The binder covers a histidine-rich surface of bacterial 6-carboxy-5,6,7,8-tetrahydropterin synthase, where short stretches of strand meet two loops. The patch offers exposed backbone for hydrogen bonding, along with a mix of charged and nonpolar side chains.

Target sequence: MATTVTVKVYFEAAHRLHNPQRSDEWNREVFGKCNNPHGHGHNYVIEASVTGEVDPDSGYLIDMKDLKAVLNGVVVNDVDHRHLNIEVPWLEDIIPSAENLARVFFERVAPALPQGIMLTALTVHETDRNSATYTNS

Starting minibinder, 63 residues: QNPDRWEPLIVYTNERRAREALRYYRREYGDEYEFLIVPARSRDTGEKYYRVYFRGPDIDELR

Predicted structure:
Amino acid sequence: MATTVTVKVYFEAAHRLHNPQRSDEWNREVFGKCNNPHGHGHNYVIEASVTGEVDPDSGYLIDMKDLKAVLNGVVVNDVDHRHLNIEVPWLEDIIPSAENLARVFFERVAPALPQGIMLTALTVHETDRNSATYTNS
Amino acid sequence: QNPDRWEPLIVYTNERRAREALRYYRREYGDEYEFLIVPARSRDTGEKYYRVYFRGPDIDELR
């Protein structure tokens, strides 16, 4: 039996999808308008899902404010209002697709959680229709 | 969709890069779209940043 707690946090960022190991023609074909040289922006949503023991006295698994503080501290404060390709050092050499962002954000959040709390999934939404989820399963 | 409504397009913390992006978008899309740049500060960190807005007939072309 496992209870999962999920929180959402938000940030605004710009990105470009570009692989410097491939030709300009390849990049234009694969990424289309997402390859524009200066990039474009999204209002991103991060959903993080955690599991752990539910305290029988309070009924809480975790204080959701503490979970949001972890997400803000290790991800959001470093990415909000920034160009992801240029202005975030720990994303250097990473194509900032929703898929790669979900993995990298997961890897930063998981070790920052309190003891006994495990990150089970992290989803990055680029729009209300497009998202990617990274799981620890 | 309202073509007179300003939509966010792109952000930078570096003003020169933001203005380069503004010039690029005006050159490539200025026949059908309008662009402007607005400086702002993050409420959480106080960091200054620059947002480029756009408006025009097809929001999905640029977003």
């Amino acid at each position: 039996m496992a209870t999962t707690v999920t929180v959402k946090v938000y940030f605004e960022a710009a990105h470009r999808l570009h692989n410097p190991q491939r030709s300009d023609e390849w990049n234009r074909e694969v990424f289309g308008k997402c390859n524009n040289p200066h990039g474009h922006g999204h209002n991103y949503v991060i959903e993080a899902s955690v599991t752990g023991e539910v305290d029988p006295d309070s009924g809480y698994l975790i204080d959701m404010k503490d979970l949001k503080a972890v997400l803000n501290g290790v991800v959001v404060n470093d990415v909000d209002h920034r160009h992801l390709n240029i202005e975030v050092p720990w994303l250097e050499d990473i194509i900032p697709s929703a898929e790669n962002l979900a993995r990298v954000f997961f890897e930063r959040v998981a070790p920052a959680l309190p003891q006994g709390i495990m990150l089970t999934a992290l989803t990055v939404h680029e729009t209300d229709r497009n998202s990617a989820t990274y799981t620890n399963s | 969709q309202n073509p007179d409504r300003w939509e966010p397009l792109i952000v930078y913390t570096n003003e020169r890069r933001a203005r380069e992006a503004l010039r690029y978008y005006r050159r490539e899309y200025g026949d059908e779209y309008e662009f402007l740049i607005v400086p702002a500060r993050s409420r959480d960190t106080g960091e200054k940043y620059y947002r480029v807005y756009f408006r025009g007939p097809d929001i999905d072309e640029l977003r």

Every structure and binding outcome here is computed, and none is measured. Each variant is built from the working design, meaning the best one so far, and is compared with it. Swap positions always refer to the binder.

The first variant swaps Y to E at position 12 and R to E at position 17. Y12, on the binder's first strand, hydrogen bonds to the backbone of target H38 and rests on target H83, while R17, on the first helix, touches target I86. The pair appears to impair predicted binding. The variant has no reliable placement on the target, possibly because the glutamates offer less packing surface and bring negative charge near target E87.

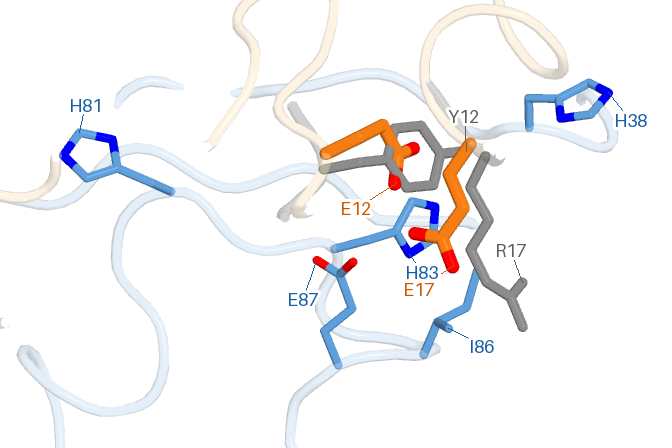
Y to E at position 12 and R to E at position 17 near target H38, H83, I86 and E87, with old side chains gray, new ones orange and target residues blue. These views use one predicted model apiece and draw its polar contacts as dashes; a bond that most other predictions lack is treated as absent in the text.

Next come I to K at position 10 and Y to I at position 49. I10 sits on the first strand against target A14, H38, G39 and H40, and Y49, on the third strand, leans on target H81. At a quick pass, these swaps seem to hurt modelled binding badly. No dependable complex emerges. Burying a lysine's charge could be the cost, although the lost aromatic ring may also matter.

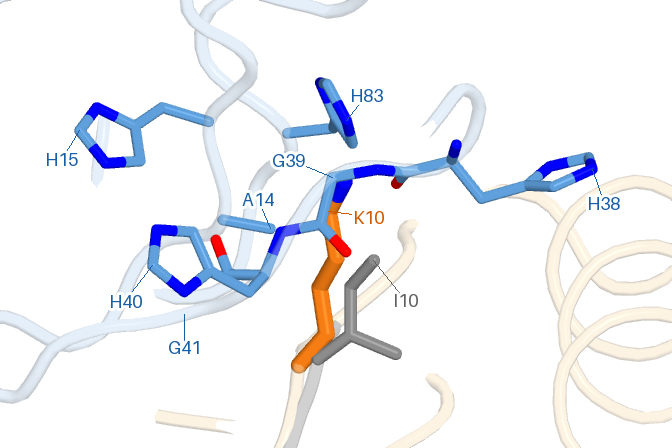
I to K at position 10, beside target A14, H38, G39 and H40.

Another variant replaces the same isoleucine, I to Q at position 10, and adds R to D at position 63, the last residue, whose backbone hydrogen bonds to target K33. With both included, the binder is expected to fall far short of the working design. Its placement is uncertain. Glutamine is uncharged, so polarity itself may be unwelcome at position 10, but the aspartate cannot be ruled out.

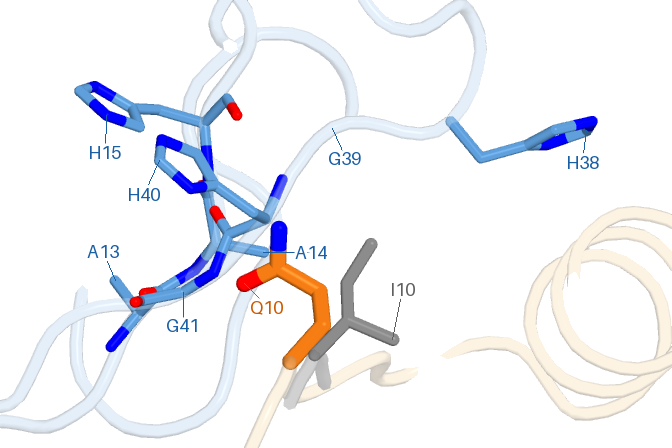
I to Q at position 10, beside target A14, H38, G39 and H40.

L to F at position 9 is paired with Y to R at position 12, both on the first strand. L9 bonds backbone to backbone with target G41, and Y12 engages target H38 and H83. These swaps appear to weaken predicted binding. The model settles on no clear arrangement. Phenylalanine can in principle make the same backbone bond, which casts some suspicion on the loss of the tyrosine, though neither swap is tested alone.

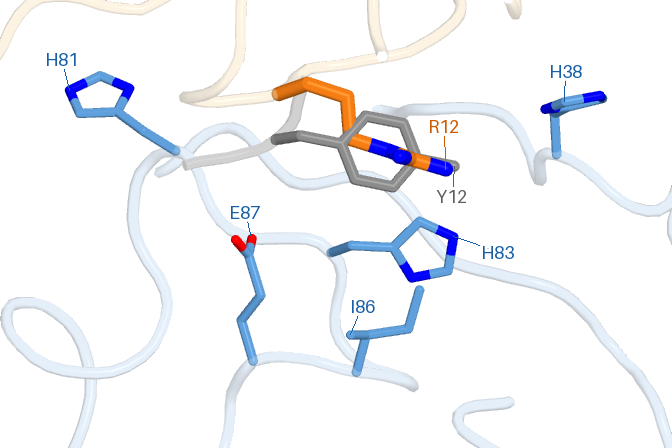
Y to R at position 12, with target H38, H83, I86 and E87.

The swap E to D at position 20 shortens a side chain on the first helix that only grazes target H38. On a first look, it seems to hurt computed binding severely. The variant cannot be placed with confidence, and so faint a contact does not explain why. Aspartate's lower preference for helices is one possibility.

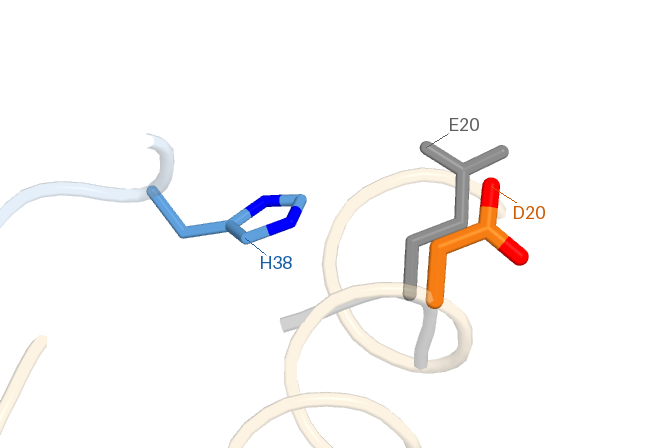
E to D at position 20, next to target H38.

Still on the starting sequence, I to L at position 10 alters the side chain lying against target A14, H38, G39 and H40. As long as this swap is included, the binder is predicted to outbind the working design, and L10 is carried forward. Leucine packs on target H40, and the contacts alone do not account for the gain. It keeps the nonpolar character while branching farther from the backbone, which may ease the fit against this loop.

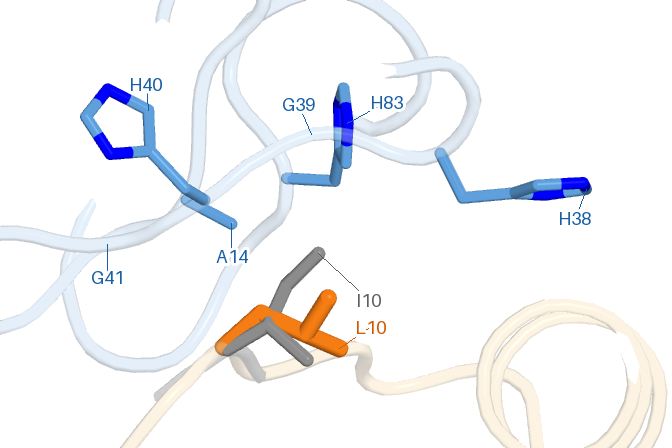
I to L at position 10, among target A14, H38, G39 and H40.

Two loop swaps follow, R to Y at position 5 and N to S at position 14. R5 has no lasting contact with the target, whereas the backbone of N14 hydrogen bonds to target E87. Together they appear to impair modelled binding greatly. There is no trustworthy complex to inspect. Asparagine may help shape the loop that faces E87, or the swap at position 5 may disturb the binder's own fold.

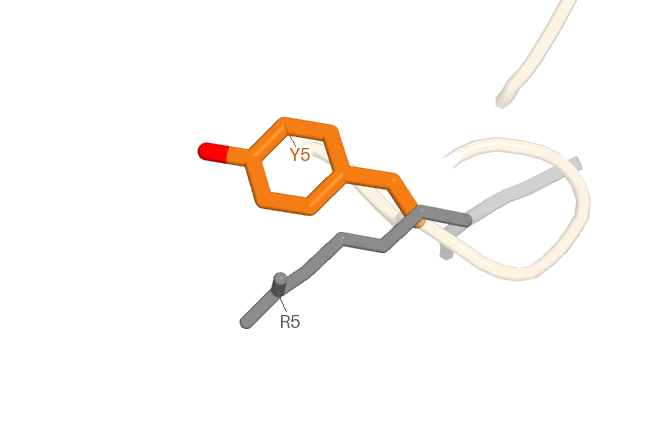
R to Y at position 5, with no target residue close enough to draw.

The next variant combines T to A at position 13 with R to Y at position 17. T13, in the loop after the first strand, packs on target R82 and bonds to target E87 through both backbone and side chain. R17 touches target I86. At a quick pass, the pair seems to help predicted binding greatly, and both swaps join the working design.

Binder A13 keeps the backbone bond to target E87 and adds one to the backbone of target H81, while Y17 lies across target I86 and E87. Elsewhere, binder L10 reaches target G39, binder V11 reaches target A14, and binder Y25 moves its hydrogen bond from the backbone of target G39 to that of P37. A smaller residue may let the loop sit closer while the ring covers more surface, but their contributions cannot be separated.

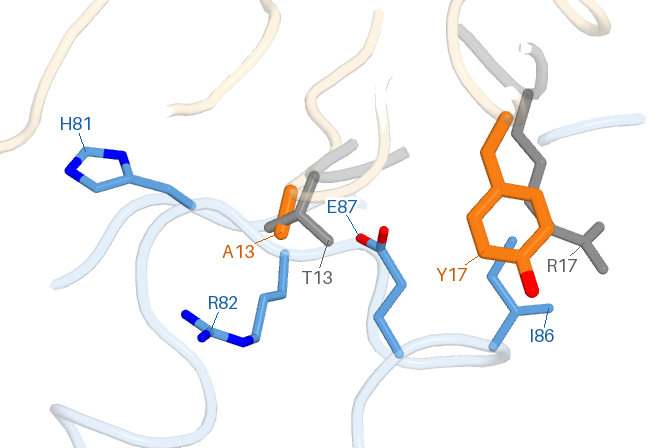
T to A at position 13 and R to Y at position 17, with target H81, R82, I86 and E87.

P to R at position 8, on the first strand, comes with L to K at position 36, on the second. Neither old residue touches the target consistently. With these swaps in place, the binder is expected to outbind the working design, so both are kept. R8 packs against target E12, forms a salt bridge with it and hydrogen bonds to target N43, while K36 stays clear of the interface. The arginine's reach and complementary charge make it the likelier contributor, though it is not isolated.

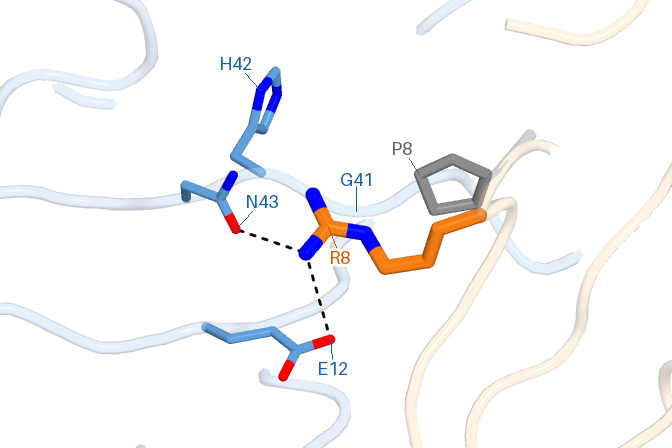
P to R at position 8, near target E12 and N43.

R to P at position 8 is then combined with V to A at position 11. R8 engages target E12 and N43, and V11, on the same strand, nestles against target E12, A13, A14 and H81. The combination appears to impair computed binding sharply. Proline makes no stable contact, and alanine reaches only target E12 and H81. Losing the salt bridge and thinning the packing plausibly both contribute, and neighboring contacts rearrange as well.

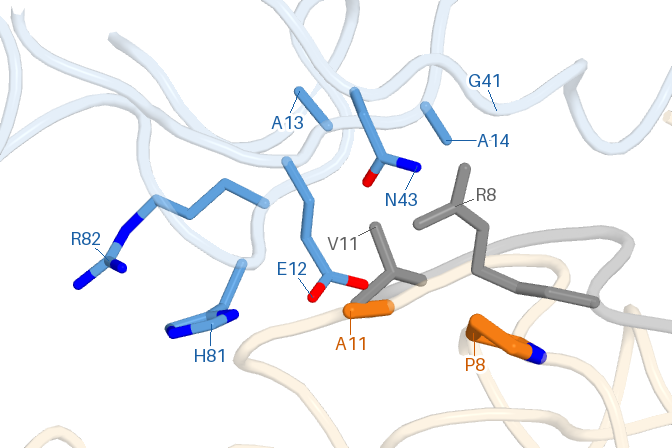
V to A at position 11 and R to P at position 8, with target E12, A13, A14, N43 and H81.

Y to H at position 17 is tried with L to H at position 62. Y17 covers target I86 and E87, and L62, in the binder's tail, just brushes target N36. On a first look, the pair seems to hurt predicted binding badly. Binder H17 keeps both neighbors and hydrogen bonds to E87. Binder H62 packs on target K33, and its backbone bonds to target H40 and H42, but binder D60 loses its backbone bond to K33. The new polar contacts may not repay a smaller ring and a rearranged tail.

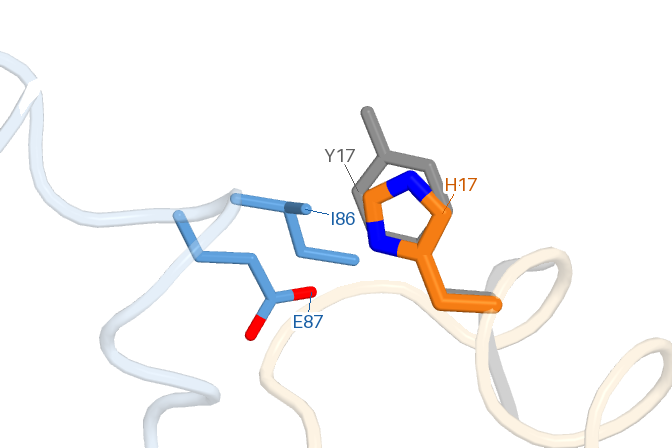
Y to H at position 17, against target I86 and E87.

A to Y at position 13 and N to E at position 14 alter the loop whose backbone bonds to target H81 and E87. As long as both are included, the binder is predicted to underperform the working design by a wide margin. Y13 merely skims target H81, E14 has no steady partner, and binder Y25 lets go of target P37 and H38. The bulky ring may push the loop away, and the new glutamate may repel target E87.

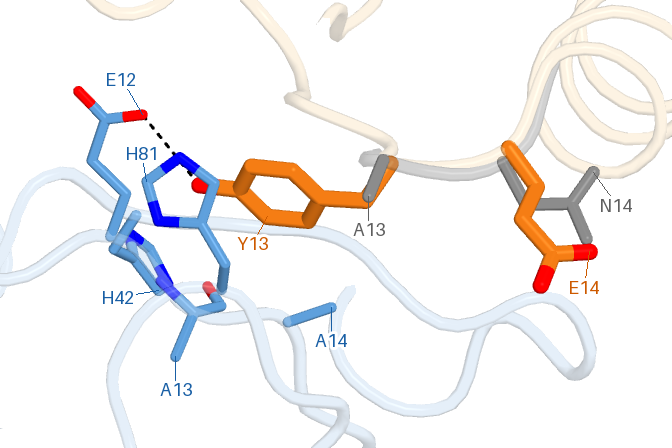
A to Y at position 13 and N to E at position 14, with target E12, A13, A14, H42 and H81.

L to I at position 10 and A to T at position 13 restore two starting residues. In the working design, L10 rests on target H38, G39 and H40, and binder A13 bonds to target H81 and E87. The reversal appears to impair modelled binding greatly. I10 trades target H40 for A14 and H83. T13 keeps the backbone bonds, packs on target H81 and R82 and adds a side-chain bond to E87. However, binder V11 loses target A14 and binder Y25 loses target H38, so side chains that branch close to the backbone may unseat their neighbors.

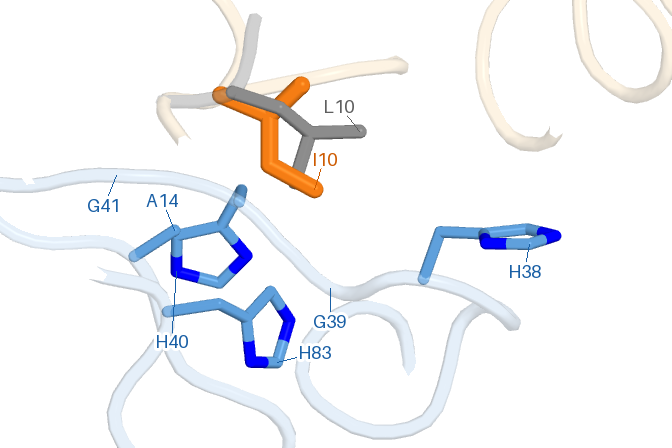
L to I at position 10, among target A14, H38, G39, H40 and H83.

On the first helix, Y to M at position 17 accompanies Y to I at position 24. Y17 lies on target I86 and E87, and Y24 on target P37 and H38. At a quick pass, the swaps seem to hurt computed binding severely. M17 keeps the same partners, but I24 touches only P37. Binder Y25 also loses its packing on target H38, and binder Y12 its packing on target I86, though each gains another contact. Flat rings probably cover these loops better than aliphatic chains do.

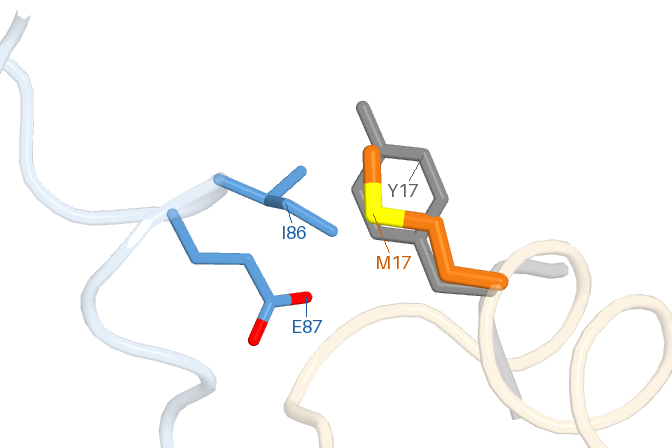
Y to M at position 17, against target I86 and E87.

Y to F at position 12 is paired with L to E at position 62. Y12 now packs on target H83, I86 and E87, and L62 lightly touches target N36. With both swaps present, the binder is expected to trail the working design by far. F12 preserves the packing, E62 finds no consistent contact, and binder D60 loses its bond to target K33. The cause may be the altered tail or the missing hydroxyl, and the contacts do not decide between them.

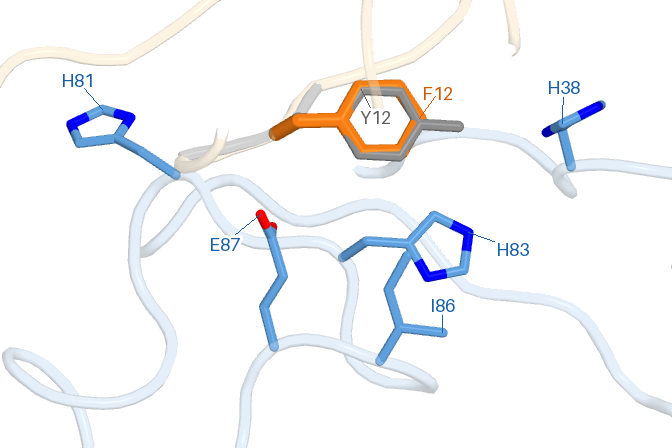
Y to F at position 12, with target H38, H83, I86 and E87.

L to Y at position 10 comes with S to T at position 42. L10 fits against target H38, G39 and H40, while S42, on the second strand, scarcely meets target H81. The pair appears to impair predicted binding heavily. No convincing bound arrangement results. Tyrosine may be too large for the space that leucine fills, although an effect of the threonine remains possible.

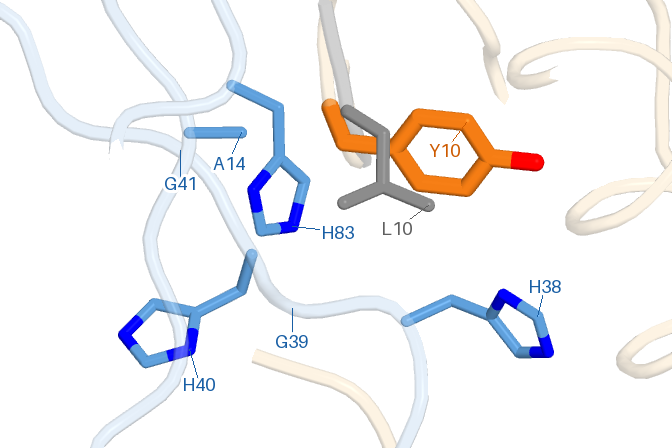
L to Y at position 10, beside target H38, G39 and H40.

A to L at position 21 is combined with Y to H at position 49. A21, on the first helix, touches target H38, and Y49 rests on target H81. On a first look, these swaps seem to hurt modelled binding badly. The binder's position is left unresolved. Leucine could crowd H38, and histidine could be a poorer packing partner for H81.

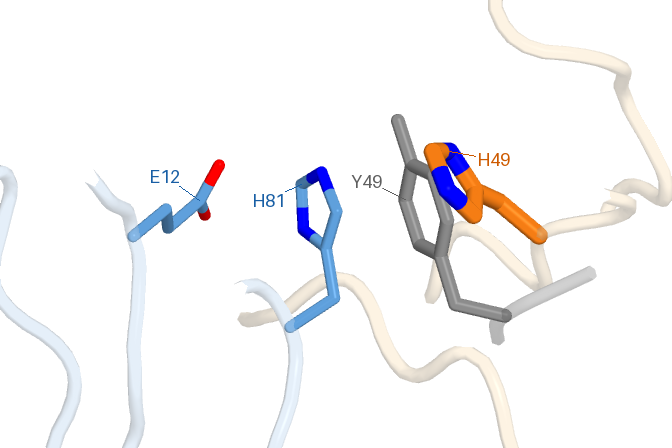
Y to H at position 49, near target E12 and H81.

The best design overall carries R8, L10, A13, Y17 and K36. It is predicted to bind far better than the start, and its interface is modelled with confidence.

Final sequence: QNPDRWERLLVYANERYAREALRYYRREYGDEYEFKIVPARSRDTGEKYYRVYFRGPDIDELR

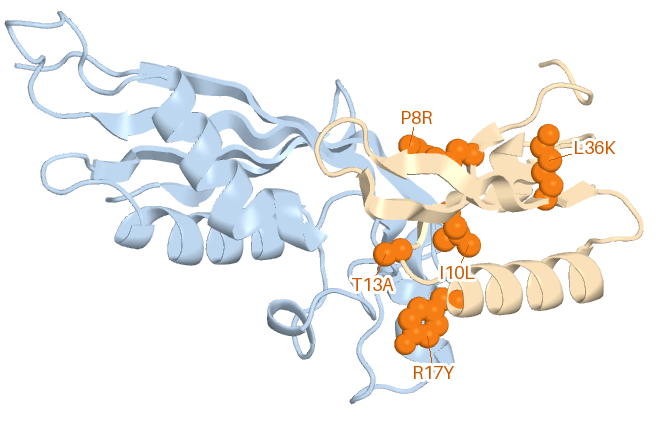
The whole final complex, with the target pale blue, the binder pale orange and the side chains that differ from the start as orange spheres.

The predictions favor a binder whose first strand and following loop carry the interface, with backbone hydrogen bonds from position 9 to target G41, from 13 to target H81 and E87, and from 14 to E87. Along this stretch they prefer arginine at 8 facing target E12, leucine at 10, valine at 11, tyrosine at 12, a small alanine at 13 and asparagine at 14. Of these preferences, only leucine over isoleucine rests on a single swap.

On the helix, they favor tyrosines at 17, over target I86 and E87, and at 24, over target P37 and H38, with a small residue at 21 and glutamate rather than aspartate at 20. Binder Y25 and Y49 add aromatic packing, and binder E47 and R51 form salt bridges with target R82 and E12 respectively, though of these only Y49 is varied.

The predictions disfavor variants with polar or oversized side chains at 10, charge at 12, bulk at 13 or 21, acids near target E87, or polar replacements for L62. Added contacts alone are a poor guide, since some variants gain hydrogen bonds and still lose much predicted binding.